Q: The target is a bacterial helix-turn-helix conjugative transposon-like domain-containing protein, possibly just one domain of it: MDKDQKHIPFAVIVAATNGDETAIQEILDFYDGYISKLSLRKLYDEYGNVYMVVDSELKGRIQAAVMDMIANFEIVVI

The starting binder is an antibody Fv: VH: EVQLQQSGPVLVKPGASVKMSCKASGYTSTLALFNWVKQSRGKSLEWLGLIIFQLESTTYNQKFRGKATLTVDKSSSTAYMELNSLTSEDSAVYYCAREDILLGYMSYWGQGTLVTVSA VL: DIVMTQSHKFMSTSVGDRVSITCKASQDIGSQLAWFQQKPGQSPKLLIYSADDRFTGVPDRFTGSGSGTDFTFTISSVQAEDLAVYYCQQNYGQVETFGAGTKLELK

Folding the sequences together gives this model.
């Protein structure tokens, strides 16, 4: 995630709610650092060494939940 | 609109376990992240960990691994924390706090559960 | 763990004064910092997130600034109800950490 980018542009949100795949990917990229942090787990190799790795299945489930929440936004045009 | 109601204060002996609850109301189909935060008397806040309610996925502060266990009951919209092998150092107020995953910060807090461990 | 340092445990002020509370992170955390207010007998309340964004319903007199390692929380004109302990918190690391708090007191 770009440390200087703090908000998703409104136009990107609107496009994503309409199924625009590029906009959807931009939103997932925006959240990638945070979702990855939530998806870390410890793995142990056969020698007992510990690694912090991203659980890709958990990450995918969190990404899907984020997209589901965005798909349920009600966009109001004033 | 999100409200978190925590279970009442407890007085326990050293060595015992306690399980406290955090019941959520007033929200719908969002991914709910329940954080737990300890505050000892006159001290700062310590983050113990979180549980992703829908996924039951936990992340623990290493300091509290083995001490705290986070669980959920989806049918009652309730998150739980169990503390084991209690000592006087575990006496504190324990908060649950919900974060909105789109925000990423603890925006809704329960009222706290006072745990007192006395010999 | 990322250590969050608030250099002053106490700050004395008067109603109407401008006050600034500082927080320093032990490593670069970008803008992933929040400020919480805690009044006696109450749970913490989120005031500022992402270093400088006000949470819903938070008055304009509360502002945040900074990025990287040095962060500032400012009350532009202190009111009596602003007397509380203020905590900074980072969510950049997997383990979230708080500063020790700064208690704002009236002279």

Where do they meet?

A: The structures and binding changes discussed here are computed predictions, not experimental observations. HC and LC mark the binder's heavy and light chains, each numbered sequentially rather than by an antibody scheme.

The site is mostly helical. The heavy-chain loops cover a largely hydrophobic surface that includes target Y31, Y34, L38, L58, I62 and M69, with HC I101 lying across several of these and HC E99 hydrogen bonding to target Y34. The light chain meets a more polar region around target K6, H7 and K37, and also reaches target L40. The starting design serves as the current lead until a mutant improves on it.

Q: What does LC D52->S/Y92->I do?

A: The predicted effect is neutral, so neither substitution is kept. In CDR-L2, LC D52 has a salt bridge to target K6, which serine replaces with a hydrogen bond. In CDR-L3, LC Y92 only grazes target K37, while isoleucine rests against target K3. The changes may offset each other, or both may matter little.

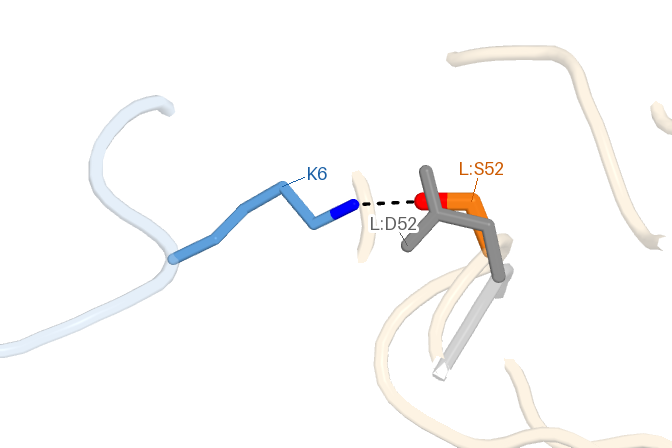
LC D52->S beside target K6, with the old side chain in gray, the new one in orange and the target in blue. Dashes in these pictures mark polar contacts in a single prediction; the discussion ignores those that don't recur across predictions.

Q: What about HC S29->Y?

A: Predicted binding is about the same, and the current lead stays. This CDR-H1 serine sits at the edge of target M69, and tyrosine finds no stable contact, so its ring apparently goes unused.

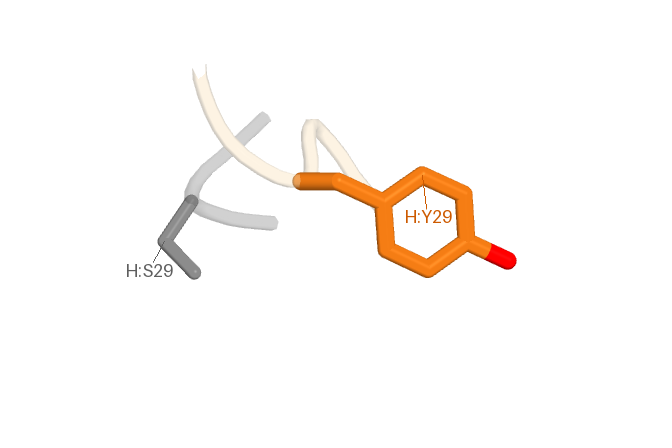
HC S29->Y, with the old binder laid onto the new pose and no target residue near enough to draw.

Q: And HC L102->M?

A: It is computed to be neutral and is not kept. At this CDR-H3 position, both residues form a backbone hydrogen bond to target Y31 and lie against target Y31 and M69. One medium-sized hydrophobic side chain seems to stand in for the other.

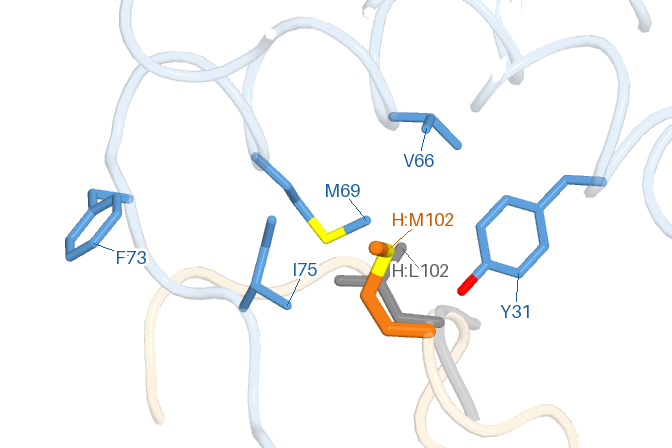
HC L102->M among target Y31, V66, M69, F73 and I75.

Q: How does LC Y92->E/Q94->D fare?

A: No real change is predicted, so the current lead stands. Both CDR-L3 acids lie near target K37, but neither forms a salt bridge. LC E92 skims that lysine as the tyrosine does, and LC D94 loosens the glutamine's contact with target L40. Placing opposite charges nearby does not ensure that they pair.

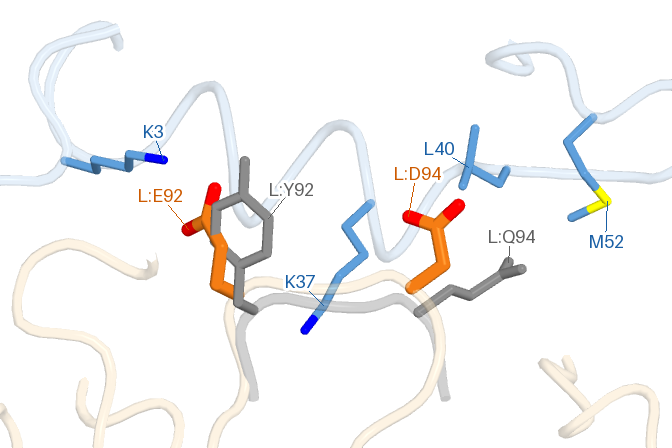
LC Y92->E/Q94->D with target K3, K37, L40 and M52.

Q: What happens with HC S29->R?

A: The computed effect is negligible, and serine stays. A glancing contact with target M69 gives way to an equally faint one with target N72, suggesting that this position is peripheral.

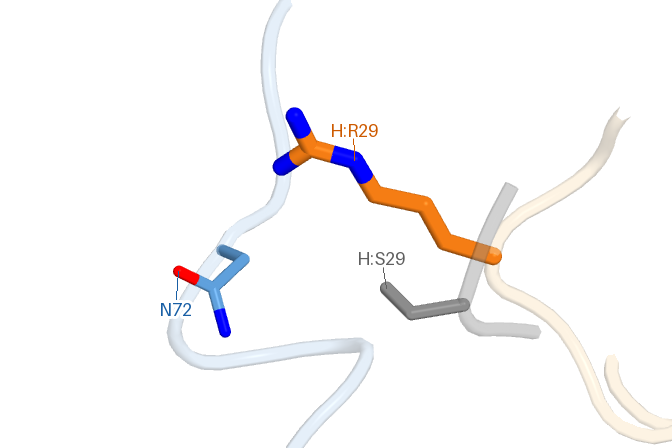
HC S29->R near target N72.

Q: And HC L55->Y/L102->W?

A: This mutant is predicted to match the current lead and is set aside. In CDR-H2, HC L55 leans on target R61, whereas tyrosine spreads over target L58, R61 and I62 and hydrogen bonds to the R61 backbone. HC W102 keeps the leucine's contacts. However, HC I52 loses target I62 and HC I101 loses target L38, so the larger rings may simply redistribute the packing.

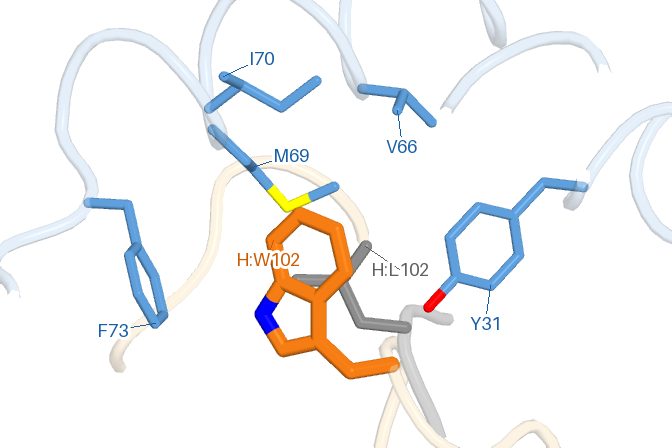
HC L102->W with target Y31, V66, M69, I70 and F73.

Q: What does HC G104->M do?

A: It is computed to be favorable, and this mutant becomes the current lead. With no side chain, the CDR-H3 glycine hardly reaches target Y34. Methionine settles against both target Y31 and Y34, and HC L33 also gains contact with Y34. A flexible, nonpolar side chain suits aromatic faces, and here it probably fills unused space.

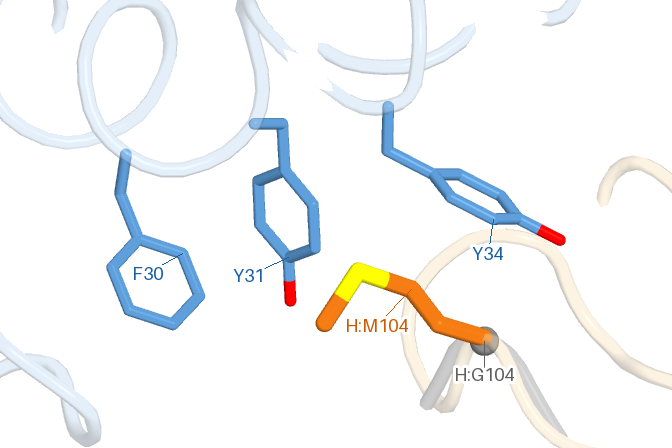
HC G104->M with target F30, Y31 and Y34.

Q: What about HC S57->E?

A: The predicted effect is positive, so the substitution joins the current lead. The CDR-H2 serine rests against target L58. Glutamate preserves that contact and adds salt bridges to target R41 and R61, and its reach and negative charge plausibly explain the gain. Backbone hydrogen bonds also appear from HC L55 to target R61 and from HC T58 to target R41, while HC M104 picks up target F30.

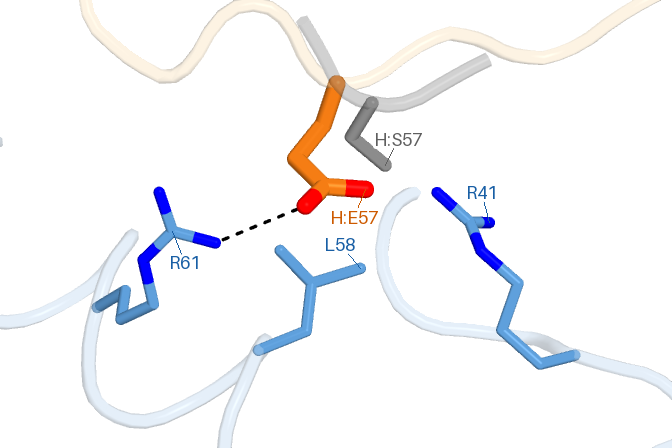
HC S57->E with target R41, L58 and R61.

Q: How does HC T58->P/L102->F fare together with LC G93->S?

A: The combination is computed to be favorable, and all three are carried forward. In the preceding lead, HC L102 retains only its backbone hydrogen bond to target Y31. Phenylalanine keeps this and lays its ring against target Y31 and M69. HC P58 maintains the backbone bond to target R41 and may stiffen CDR-H2, while LC S93, like the glycine, only brushes target K37.

Elsewhere, LC Q94 gains a hydrogen bond to the target K37 backbone, but LC E96 loses a salt bridge to that lysine and HC M104 loses target F30. No single substitution can take the credit.

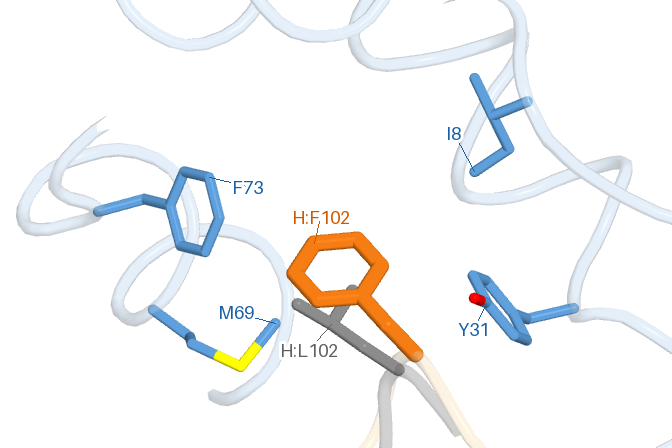
HC L102->F with target I8, Y31, M69 and F73.

Q: And LC S31->Y?

A: Predicted binding hardly moves, so the current lead is unchanged. The CDR-L1 serine has no consistent partner at this stage, and tyrosine reaches target K6. Contact with a flexible lysine near the target's N-terminus may be worth little.

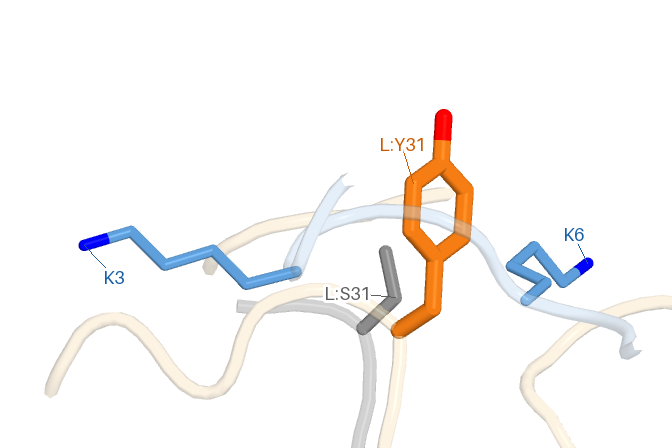
LC S31->Y near target K3 and K6.

Q: What does HC T30->I/L33->S/F53->Y do?

A: It is computed to be strongly unfavorable and is dropped. CDR-H1 loses the packing of HC T30 against target M69 and of HC L33 against target L38. The new isoleucine merely skims target E74, and the serine target Y34. Neither aromatic residue at HC 53 holds a contact. HC M104 regains target F30 and LC E96 its salt bridge to target K37, evidently without compensating. Lost hydrophobic packing is a likely cause, though the substitutions are not separated.

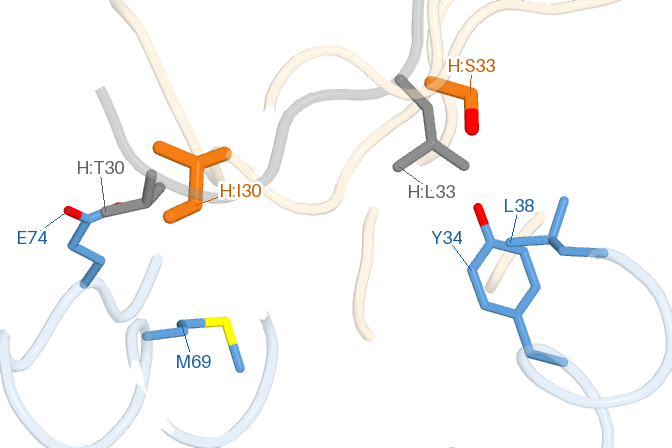
HC T30->I/L33->S with target Y34, L38, M69 and E74.

Q: What about HC L33->P/L55->T?

A: The predicted effect is strongly negative, and both leucines stay. HC P33 gives up target L38 and only grazes target Y34. HC T55 keeps the contacts with target R61 but no longer reaches target I62. HC T30 and F102 both lose target M69, hinting that proline disturbs the loops' fit. New contacts from HC I52, Q54 and M104 to target L38, A65 and F30, respectively, do not rescue it. Removing HC L33 is again a suspect, though not in isolation.

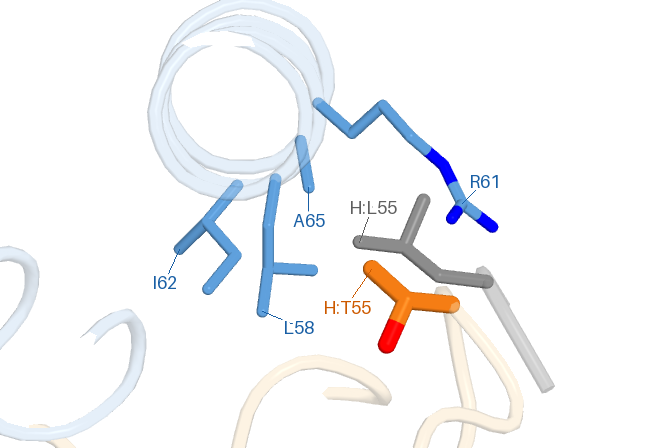
HC L55->T with target L58, R61, I62 and A65.

Q: And LC G30->A?

A: It comes out neutral in the prediction and is not kept. Neither residue at this CDR-L1 position engages the target consistently, so the added methyl group seems to have nothing to do.

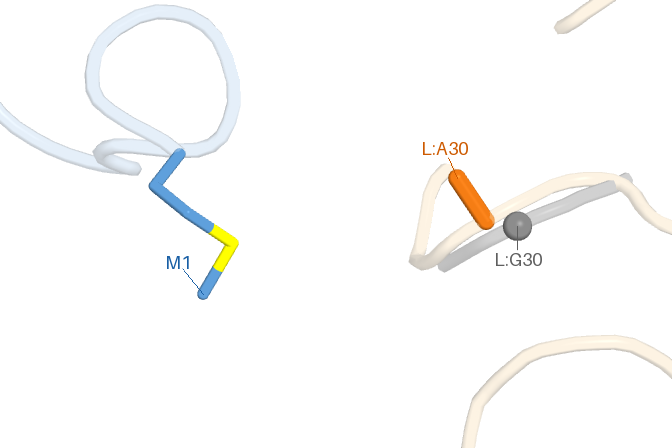
LC G30->A near target M1.

Q: What happens with LC N91->G?

A: Computed binding is essentially unchanged, and asparagine stays. This CDR-L3 position hydrogen bonds to target K37 through its backbone. Glycine does the same, which probably explains why the side chain is dispensable.

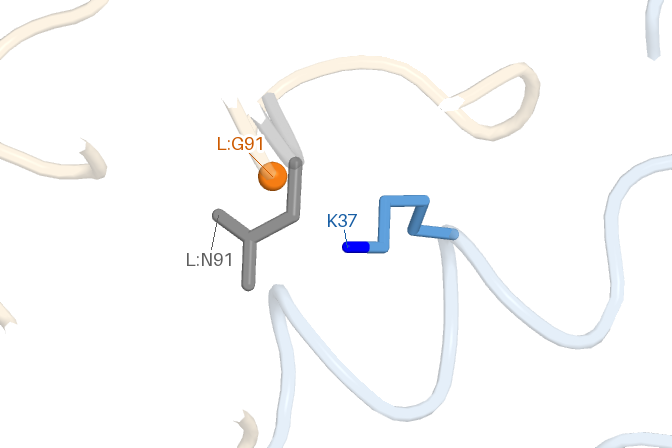
LC N91->G beside target K37.

Q: How does HC S29->K/L50->W fare?

A: The predicted effect is positive, and both enter the current lead. In CDR-H2, tryptophan sits against target L38 as the leucine does, and HC I52 now reaches L38 too. HC K29 brushes target M69, where serine has no lasting contact at this stage. Since other substitutions at HC 29 are neutral, fuller packing around target L38 is the likelier explanation, but tryptophan is not tested alone.

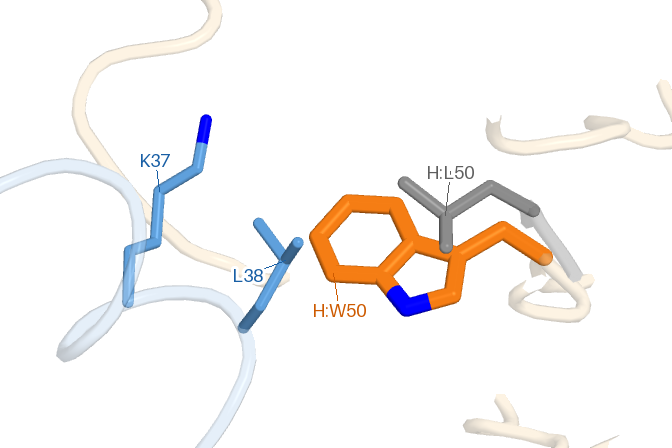
HC L50->W with target K37 and L38.

Q: What about HC L31->R together with LC S31->T/S93->H?

A: This mutant is computed to be strongly unfavorable, so none of it is kept. HC L31, in CDR-H1, loosely borders target I62, A65, V66 and M69. Arginine lies along target M69 and hydrogen bonds to the target E74 backbone. LC T31 trades the serine's present contact with target K3 for a faint one with K6, and LC H93 remains marginal to target K37.

Elsewhere, HC I101 loses target Y31 and M69, and HC I52 loses target L38, although HC W50 gains target K37 and HC F102 gains target Y31 and I75. A charge beside the hydrophobic patch may unsettle the central packing, but these mixed contacts do not establish the cause.

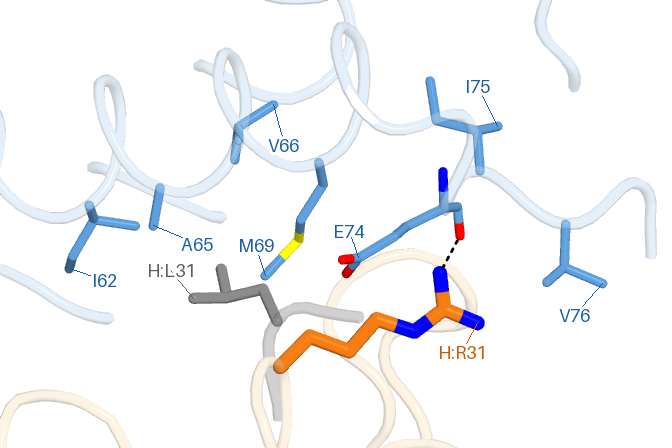
HC L31->R with target I62, A65, V66, M69, E74, I75 and V76.

Q: Which design is best overall?

A: It carries HC S29->K/L50->W/S57->E/T58->P/L102->F/G104->M and LC G93->S. It is computed to be far more favorable than the start, with a confidently predicted interface. Its sequence is: VH: EVQLQQSGPVLVKPGASVKMSCKASGYTKTLALFNWVKQSRGKSLEWLGWIIFQLEEPTYNQKFRGKATLTVDKSSSTAYMELNSLTSEDSAVYYCAREDIFLMYMSYWGQGTLVTVSA VL: DIVMTQSHKFMSTSVGDRVSITCKASQDIGSQLAWFQQKPGQSPKLLIYSADDRFTGVPDRFTGSGSGTDFTFTISSVQAEDLAVYYCQQNYSQVETFGAGTKLELK

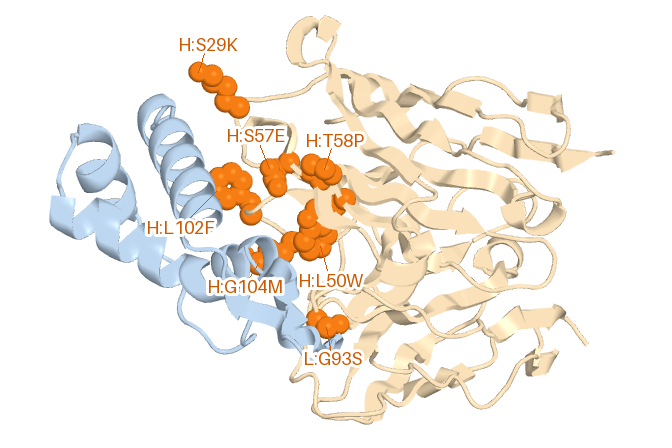
The whole final complex, with the target pale blue, the binder pale orange and side chains that differ from the start as orange spheres.

Q: So what does this target want from a binder?

A: The predictions favor hydrophobic coverage of its helices, mainly by the heavy chain. HC I101, F102 and M104 together cover target Y31, Y34, M69 and F73, with HC T30 also against M69. HC L33, W50 and I52 gather around target L38, and HC I52 and L55 meet target I62. Added bulk seems most useful where it fills a gap, as at HC 104.

They also favor well-placed polar groups: an acid at HC 57 that reaches target R41 and R61, with HC E99 bonding to target Y34 and CDR-L3 to target K37 and L40. Substitutions confined to the light chain make little predicted difference. The combinations to avoid are those that replace HC L33 with serine or proline, or bring arginine to HC 31, with the caution that each appears only alongside other substitutions.